# Fitting an antibody to a glycogen-binding domain

How does an antibody grip a surface that mixes aromatic rings, exposed backbone and charges of both signs? This is the problem posed by our site on a bacterial AMP-activated protein kinase glycogen-binding domain-containing protein.

Target sequence: MSSCLLWDVLKDRYIPYEVVGKDPETGKLIVRFTFDRPSATTVHLAGQFNNWTAPPSQGTPGTDNVPIEMKKDPKTGYWTVEWKIKPGRWQYKYVIDGGVVWSEDQANPLKENDGFGGYNSVAILSE

Starting antibody Fv: VH: EVQLVESGGGLVQPGGSLRLSCATSGFAFSEYSSSWVRQPPGKALEWLGFIRSEERKNTTEYSASVKGRFSISRDNSQSILYLQMNTLRAEDSATYYCARGAHGPGGRAYWGQGTSVTVSS VL: DIVMTQSPSSLAVSAGEKVTMSCKSSQSLRQSDNGNSLLAWYQQKPGQSPKLLIYWASMKASGVPDRFTGSGSGTDFTLTINGVQAEDLAVYYCKQTKEPWTFGGGTKLELK

Co-folded model of the target and the binder:
């Protein structure tokens, strides 16, 4: 079995969201989100934690209600962001190419009816 | 631009069958749920059912009023939504709309202009 | 099935007035304790197909004027039009989307 095949298996395994730290001043968790959509030009994270704010909305600067832009790793094609979010149960979606498509997190089995015939993904964030 | 165009309506006798089509364009049809909604003349809207996206295995849900008589299907390669109506009754007379739901917050829903079905002897 | 009850069935107001209309569901429309209330409002102008105004009880759909406001949660919901305009002449429907989806009977808005 070549290292190329093993790399392909390892490349396809990622954690959709993960608490990677804690801000001691605010008590918010530092959460890394990972989304596999290499064909996208832009991706934003939107959810209850930012009042579903995404382009074209600019949100309210200085509040939690701002767009959350993700960055694409050119090697893997994965989009990632680290964001500070209070502990709790949060619904979210990914916003692709400025709102052309809103996508649930297919790597996350936890979801709720979104009222549009699909689902919002659910992150459970605890220390 | 997003378009939905219903066709196949007309006059049909009680007990008959009719298949409605909804031709769609301007969006990735297979990625959306789509609904059929009807409205009798001068009366309220009635949701009939929907079919989920291909990602959701094109599963269907129906209202109690049509379950067992109507079926919804889709041809994702041609971007066409269908409503098969069997055992038609006078109370099925209505304008029939197809509708595409929004993907999520901030999205927009789209409706066709409707096609008329009259069930009369 | 979840029954949606709208009131009043019709009302007439003067341009510039504030209008409220009610939608009540037979069951809670919340999916979870902090989940969205799965309630939408639609506007249907004469001779037209419906247009989405409000989703999740209070979130405005794209392109909807600021005068439209949705409120409520659980089982009791309100659509408010603050400063009715002639173009708002329509029938307004609520719809629950907790599945299977159901519409209310509608509220017809007329201008005096």
């Amino acid at each position: 079995m070549s290292s190329c095949l093993l790399w392909d298996v390892l490349k396809d395994r990622y954690i959709p969201y993960e608490v990677v730290g804690k801000d001691p001043e605010t008590g918010k968790l530092i959460v890394r989100f990972t989304f596999d959509r290499p064909s996208a030009t832009t991706v934003h994270l939107a959810g209850q934690f930012n009042n579903w704010t995404a382009p074209p909305s600019q949100g309210t600067p200085g509040t939690d209600n701002v767009p959350i832009e993700m960055k694409k790793d050119p090697k893997t094609g994965y989009w990632t962001v680290e964001w500070k979010i209070k502990p709790g149960r949060w619904q979210y979606k990914y916003v692709i190419d400025g709102g052309v498509v809103w996508s649930e997190d297919q790597a996350n089995p936890l979801k709720e009816n979104d009222g549009f015939g699909g689902y919002n993904s659910v992150a459970i964030l605890s220390e | 631009e997003v378009q939905l165009v219903e066709s196949g309506g007309g006059l049909v006798q009680p007990g008959g069958s009719l298949r409605l089509s909804c031709a769609t364009s301007g969006f990735a049809f297979s990625e959306y749920s789509s609904s059929w909604v009807r409205q009798p003349p001068g009366k309220a809207l009635e949701w009939l059912g929907f079919i989920r996206s291909e990602e959701r295995k094109n599963t269907t849900e129906y209202s109690a009023s049509v379950k067992g008589r109507f079926s919804i299907s889709r041809d994702n390669s041609q971007s066409i939504l269908y409503l098969q109506m069997n055992t038609l009754r006078a109370e099925d007379s209505a304008t029939y709309y197809c509708a595409r739901g929004a993907h999520g917050p901030g999205g927009r829903a789209y409706w066709g202009q409707g096609t008329s079905v009259t069930v009369s002897s | 099935d979840i029954v949606m009850t709208q009131s009043p069935s019709s009302l007439a107001v003067s341009a510039g007035e504030k209008v409220t209309m009610s939608c009540k569901s037979s069951q809670s429309l919340r999916q979870s304790d902090n989940g969205n209330s799965l309630l939408a409002w639609y506007q249907q102008k004469p001779g037209q197909s419906p247009k989405l105004l409000i989703y999740w009880a209070s979130m405005k759909a794209s392109g909807v004027p600021d005068r439209f406001t949705g409120s409520g949660s659980g089982t009791d919901f309100t659509l408010t039009i603050n400063g009715v305009q002639a173009e708002d002449l329509a029938v307004y429907y609520c719809k629950q989307t907790k599945e299977p989806w159901t519409f209310g009977g509608g509220t017809k808005l007329e201008l005096k």

Every structure and every effect on binding described here comes from calculation, not experiment. The prefixes H: and L: mark the binder's heavy and light chains, and target residues have no prefix. Numbering is sequential along each chain. Each step mutates the parent, the best design so far.

## Step 1: H:F50N, L:N36R, L:W56L

With H:F50N, L:N36R and L:W56L, predicted binding is far weaker. In the parent, H:F50 rests on G117, while L:W56 lies against W52 and F116 and hydrogen-bonds to the D114 backbone. L:N36 only grazes the target. Removing two rings plausibly costs packing, but the mutant cannot be placed reliably, so its contacts are unknown. The parent stays.

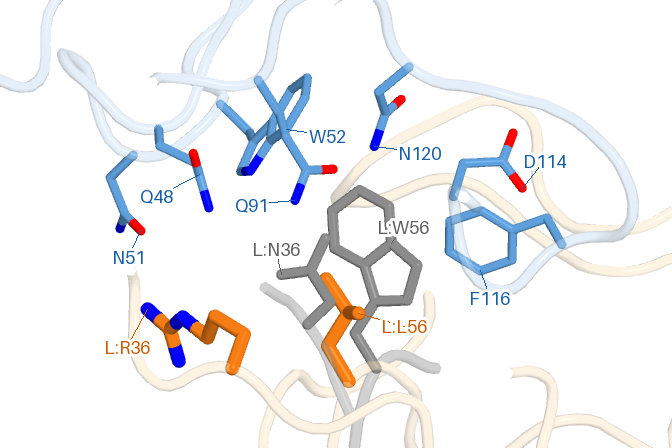
L:W56L and L:N36R near W52, Q91 and F116, with old side chains gray, new ones orange and target residues blue. Only one of the repeated predictions is pictured each time, with dashes for its possible hydrogen bonds; only those that persist from model to model count as bonds in the text.

## Step 2: H:E55I, H:A102M, H:H103D

Together, H:E55I, H:A102M and H:H103D are predicted to boost binding. Where histidine made only glancing contact, H:D103 in CDR-H3 packs against W102 and hydrogen-bonds to that residue's backbone, while its own backbone bonds to K93. H:M102 offers F116 more nonpolar surface, and H:I55 gives up a hydrogen bond to Q106. The new bonds may explain the gain, though no mutation is isolated. All three are carried forward.

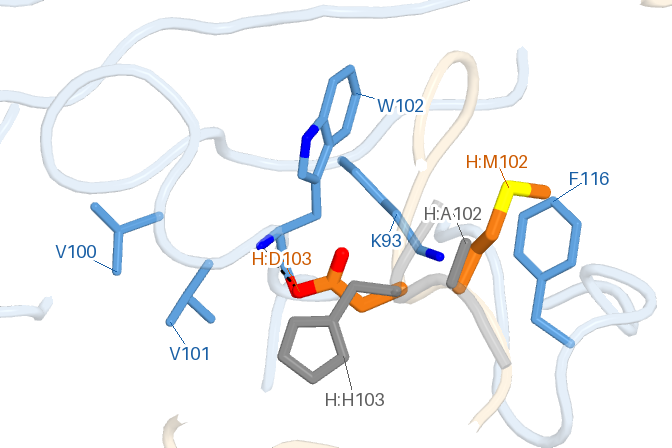
H:H103D and H:A102M beside K93, W102 and F116.

## Step 3: H:Y32F, H:R56E, H:G101N

The calculation favors H:Y32F, H:R56E and H:G101N. H:F32 settles against V101, and H:N101 adds a hydrogen bond to the F116 backbone where glycine had no lasting contact. The charge reversal trades a salt bridge with E104 for one with K111. Either charge has a like-charged neighbor here, so the reversal's own value is unclear. This design becomes the parent.

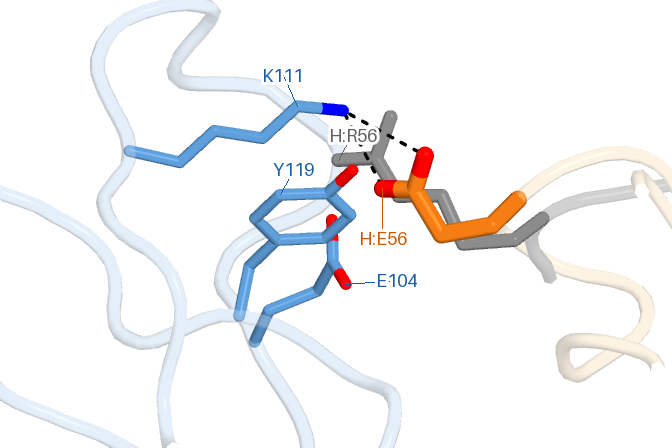
H:R56E among E104, K111 and Y119.

## Step 4: L:K60R, L:A61Y, L:P100L

Predicted binding hardly moves with L:K60R, L:A61Y and L:P100L. None of these positions keeps contact with the target before or after, which probably explains the indifference. The mutations are not kept.

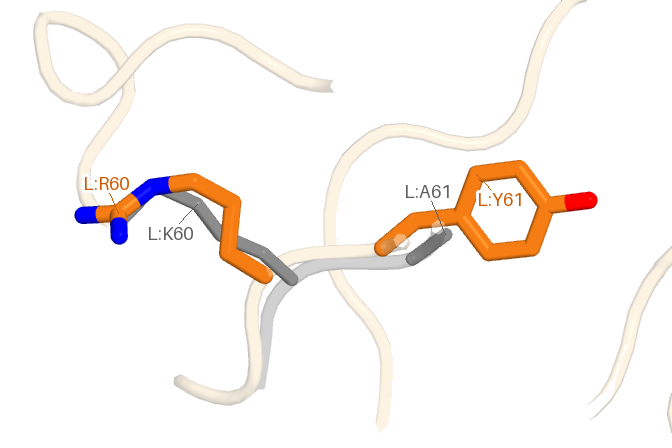
L:K60R and L:A61Y, with no target residue close enough to draw.

## Step 5: L:N34G, L:L38F, L:W101F

The set L:N34G, L:L38F and L:W101F is computed to be neutral. L:F38 adds D114 to leucine's contacts with N113 and G115, while the smaller L:F101 holds F116 but loses G117. L:N34 had little contact to give up. Hydrogen bonds to E112 and N113 disappear elsewhere, so gains and losses may cancel. The parent is retained.

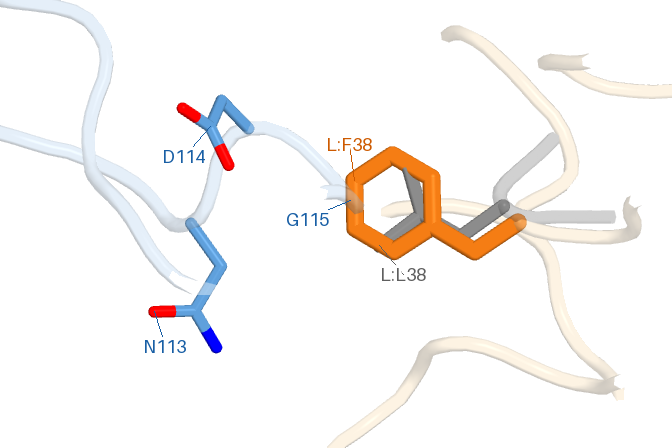
L:L38F alongside N113, D114 and G115.

## Step 6: H:E31D, H:I55G, H:P105L

The variant with H:E31D, H:I55G and H:P105L is expected to be a weaker binder. The shorter H:D31 loses the salt bridge to R37, and H:G55 gives up isoleucine's packing on E104 and Q106. H:L105 still meets W52 and W102, though without proline's restraint on the loop. Any of these could contribute, and none is kept.

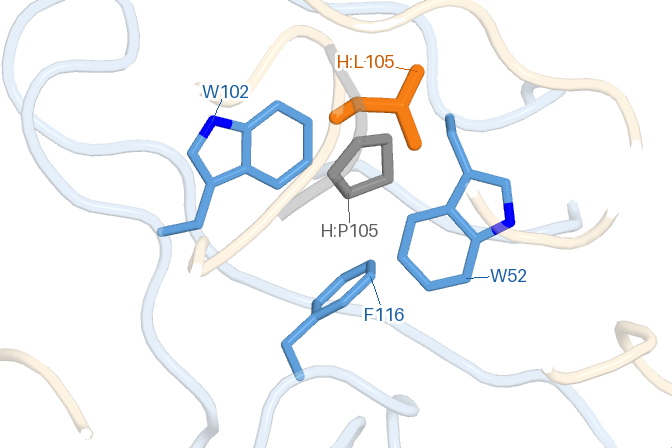
H:P105L near W52, W102 and F116.

## Step 7: H:S33K, H:N101D, H:D103N

H:S33K, H:N101D and H:D103N are predicted to diminish binding. The first two each lose a hydrogen bond to the F116 backbone; aspartate, unlike asparagine, has no side-chain donor. H:N103 loses the bonds to K93 and W102. The likely cost is loosening two polar anchors at once. The parent stands.

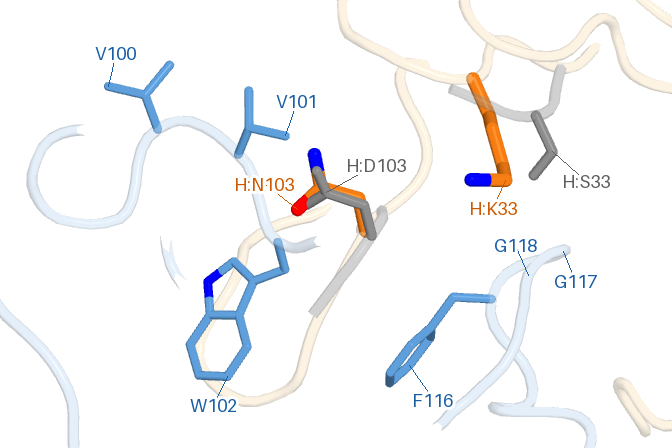
H:D103N and H:S33K with V101, W102, F116 and G117.

## Step 8: L:N36V, L:L38F, L:W101F

L:N36V, L:L38F and L:W101F leave predicted binding about the same. The phenylalanines repeat the exchange of step 5, gaining D114 and losing G117, and the same hydrogen bonds vanish. Neither L:N36 nor L:V36 engages the target steadily. Both rings appear tolerated, but the parent is unchanged.

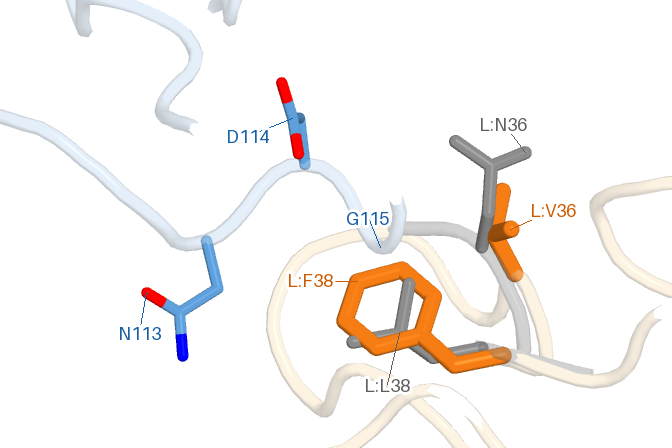
L:L38F and L:N36V with N113, D114 and G115.

## Step 9: H:F50Y, H:D103Q, L:L38Y

The calculation neither favors nor disfavors H:F50Y, H:D103Q and L:L38Y. H:Y50 keeps a ring on G117. H:Q103 reproduces aspartate's contacts, suggesting that negative charge is dispensable there. L:Y38 gains a hydrogen bond to the N113 backbone, while L:T97 loses its bond to that residue. Nothing is carried forward.

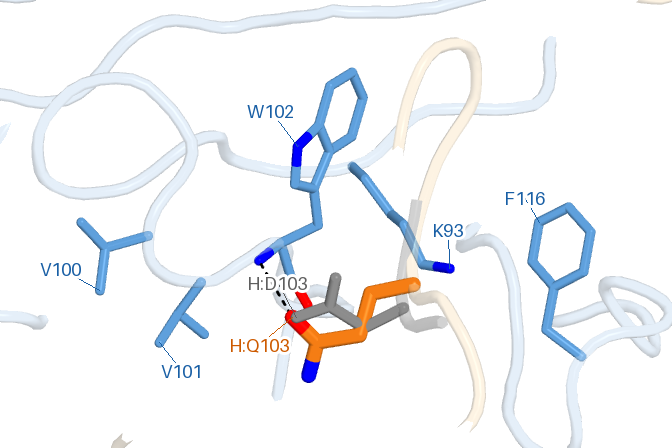
H:D103Q beside K93, V101 and W102.

## Step 10: H:I55Q, H:P105F, L:S32R

Predicted binding is weaker with H:I55Q, H:P105F and L:S32R. H:Q55 keeps Q106 but leaves E104. H:F105 contacts the same two tryptophans as proline, while nearby H:D103 slips off V101. L:R32 turns a hydrogen bond with E112 into a salt bridge, but brings positive charge close to R89. Repulsion or a disturbed CDR-H3 may outweigh that bridge. The parent remains.

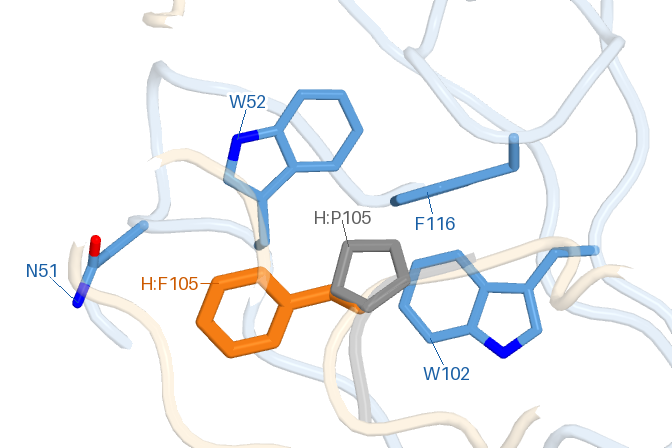
H:P105F near W52, W102 and F116.

## Step 11: H:E56M, L:Q31L, L:W56Y

With H:E56M, L:Q31L and L:W56Y, the design is expected to bind about as well as the parent. L:Y56 preserves tryptophan's contacts and adds a hydrogen bond to N120, as suits a ring bearing a donor. H:M56 stays on Y119 but sheds both the K111 bridge and the like-charge contact with E104. L:L31 exchanges hydrogen bonds for packing on E112 and N113. These trades seem to balance, and the parent is kept.

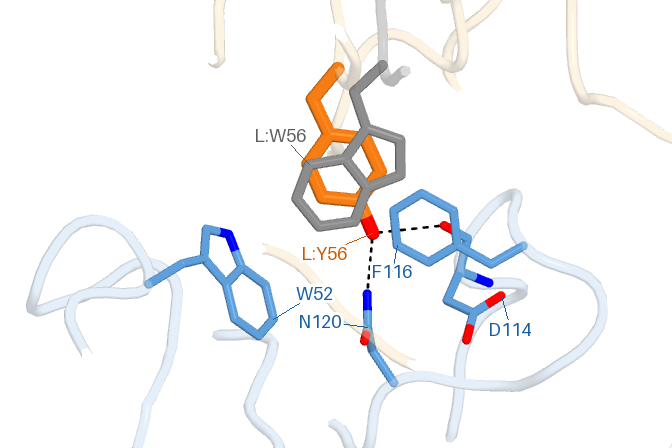
L:W56Y among W52, D114, F116 and N120.

## Step 12: H:S33N, H:G104A, L:S32V

H:S33N, H:G104A and L:S32V are computed to be unfavorable. L:V32 cannot make serine's hydrogen bond to E112. Yet H:N33 bonds to the backbone of G117 as well as F116, and H:A104 gains packing on W102. The added bulk may shift the heavy chain, since H:E31 loses its R37 bridge and H:I55 its packing. The set is dropped.

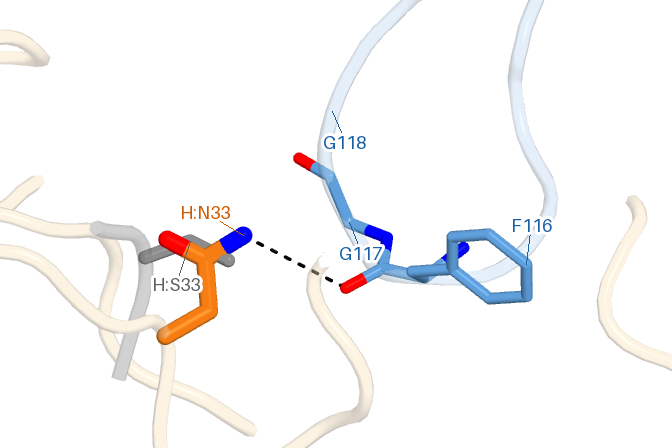
H:S33N beside F116, G117 and G118.

## Step 13: H:F50L, H:G104T, L:L38Y

The calculation strongly disfavors H:F50L, H:G104T and L:L38Y. H:L50 scarcely reaches G117, where the ring lay. H:T104 puts a branched side chain against W102, and H:D103 loses V101. L:Y38 bonds to the N113 backbone as in the neutral step 9, so suspicion falls on the heavy-chain pair, without separating them. The parent stays.

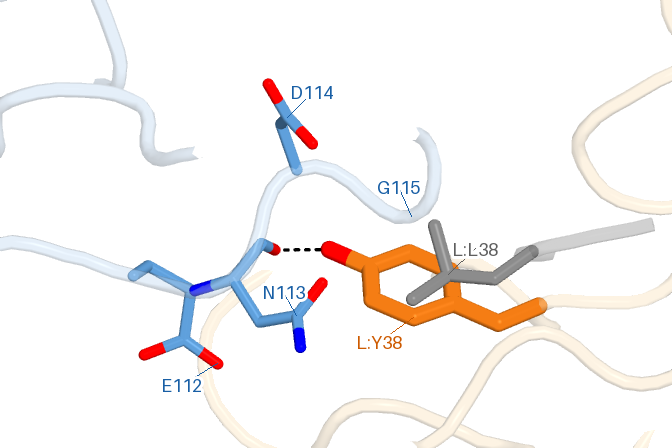
L:L38Y alongside E112, N113, D114 and G115.

## Step 14: H:P105Y, L:N34S, L:W101P

A weaker binder is expected from H:P105Y, L:N34S and L:W101P. L:P101 abandons tryptophan's contacts with F116 and G117, a plausible cost. H:Y105 remains on W52 and W102, but H:D103 again leaves V101. L:S34, like asparagine, only skims the surface. None is adopted.

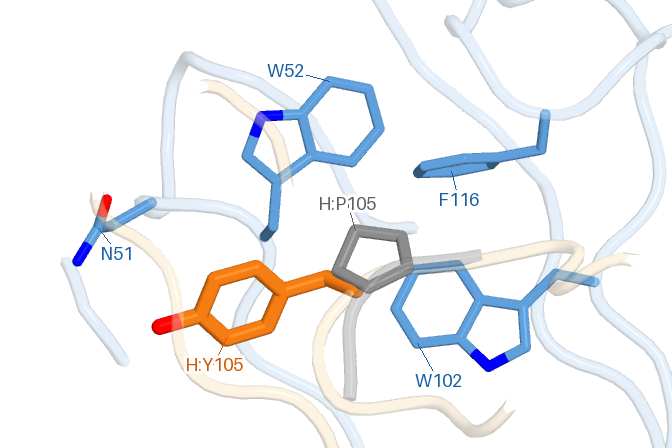
H:P105Y near W52, W102 and F116.

## Step 15: L:S32Y, L:D33S, L:N34Q

L:S32Y, L:D33S and L:N34Q have little predicted effect on binding. L:S33 forfeits the salt bridge to R89 but also removes a negative charge near E112. L:Y32 replaces serine's E112 bond with one to Q91 and lies against R89 and E112, while the L:Q34 backbone bonds to Q48. This stretch of CDR-L1 seems to allow alternative arrangements. The parent is retained.

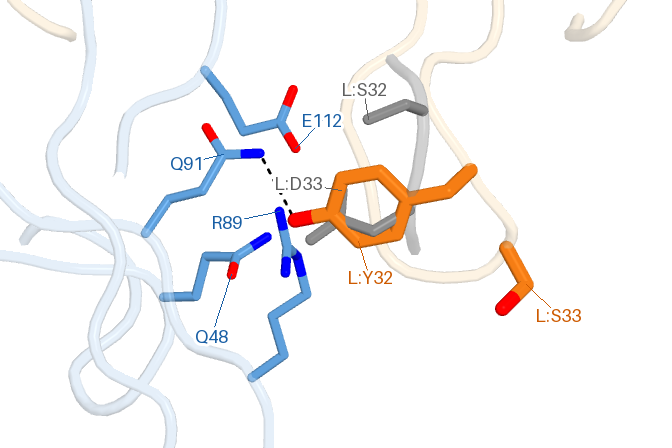
L:S32Y and L:D33S with Q48, R89, Q91 and E112.

## Step 16: H:N101Q, H:M102L, L:S32T

Predicted binding is essentially unchanged by H:N101Q, H:M102L and L:S32T. H:Q101 packs against F116 instead of bonding to its backbone, H:L102 maintains methionine's nonpolar contact there, and L:T32 still offers E112 a hydroxyl. Similar chemistry probably explains the similar result. The parent stands.

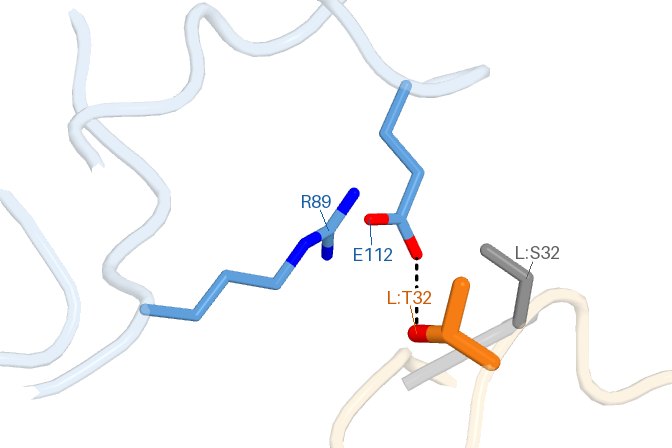
L:S32T beside R89 and E112.

## Step 17: H:I55H, L:W56I, L:T97L

H:I55H, L:W56I and L:T97L are predicted to diminish binding sharply. L:I56 loses all of tryptophan's contacts, and L:L97 still touches G115 but lacks the hydrogen bonds to N113 and G115. A new bond from H:H55 to E104 evidently does not compensate. Read with steps 1 and 11, this suggests that L:56 needs an aromatic ring. The mutations are discarded.

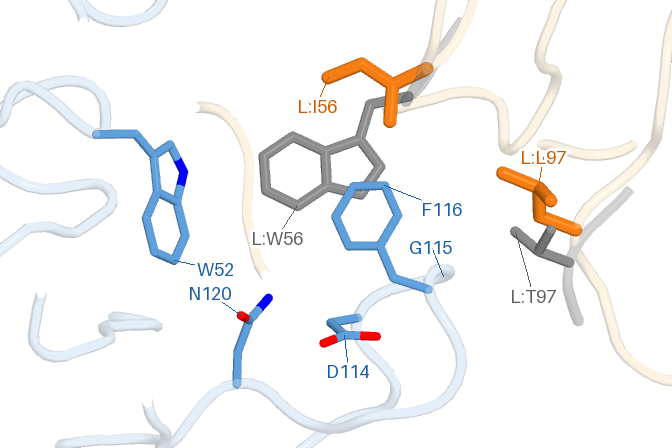
L:W56I and L:T97L with W52, D114, G115 and F116.

## The resulting design

The best design is the parent formed in step 3, expected to be a stronger binder than the start. It carries H:Y32F, H:E55I, H:R56E, H:G101N, H:A102M and H:H103D.

Final Fv: VH: EVQLVESGGGLVQPGGSLRLSCATSGFAFSEFSSSWVRQPPGKALEWLGFIRSEIEKNTTEYSASVKGRFSISRDNSQSILYLQMNTLRAEDSATYYCARNMDGPGGRAYWGQGTSVTVSS VL: DIVMTQSPSSLAVSAGEKVTMSCKSSQSLRQSDNGNSLLAWYQQKPGQSPKLLIYWASMKASGVPDRFTGSGSGTDFTLTINGVQAEDLAVYYCKQTKEPWTFGGGTKLELK

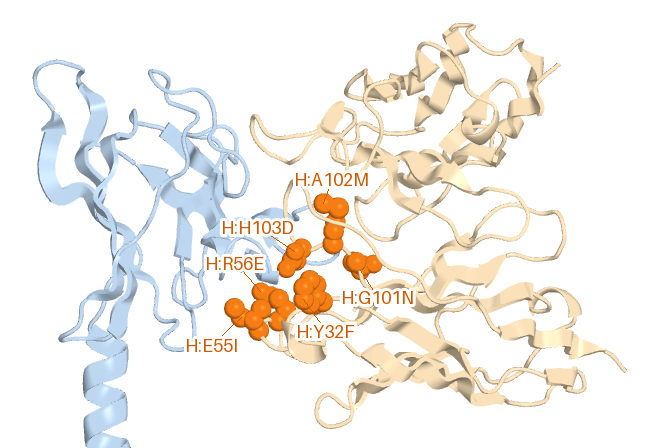
The final complex, with the target pale blue, the binder pale orange and side chains that differ from the start as orange spheres.

## What this target wants

Because mutations come in threes, preferences at single positions are inferences. Above all, the predictions favor aromatic rings around the target loop from D114 to G117, whose glycines leave backbone open to flat side chains. That means phenylalanine or tyrosine at H:50, tryptophan or tyrosine at L:56, and tryptophan or phenylalanine at L:101. Every large predicted loss includes removal of the ring at H:50 or L:56.

They also favor polar partners for the target backbone: serine at H:33, threonine at L:97, and aspartate or glutamine at H:103. An amide at H:101 and methionine or leucine at H:102 suit F116. Toward the edge, H:E31 reaches R37, H:F32 covers V101, and H:I55 rests on E104 and Q106.

The calculations argue against enlarging H:G104 or replacing H:P105 beside W102, since every set that does so is disfavored. H:56 and much of CDR-L1 appear more forgiving. Opposite target charges sit together there, E104 with K111 and R89 with E112, so a side chain that gains a salt bridge can also gain a repelling neighbor.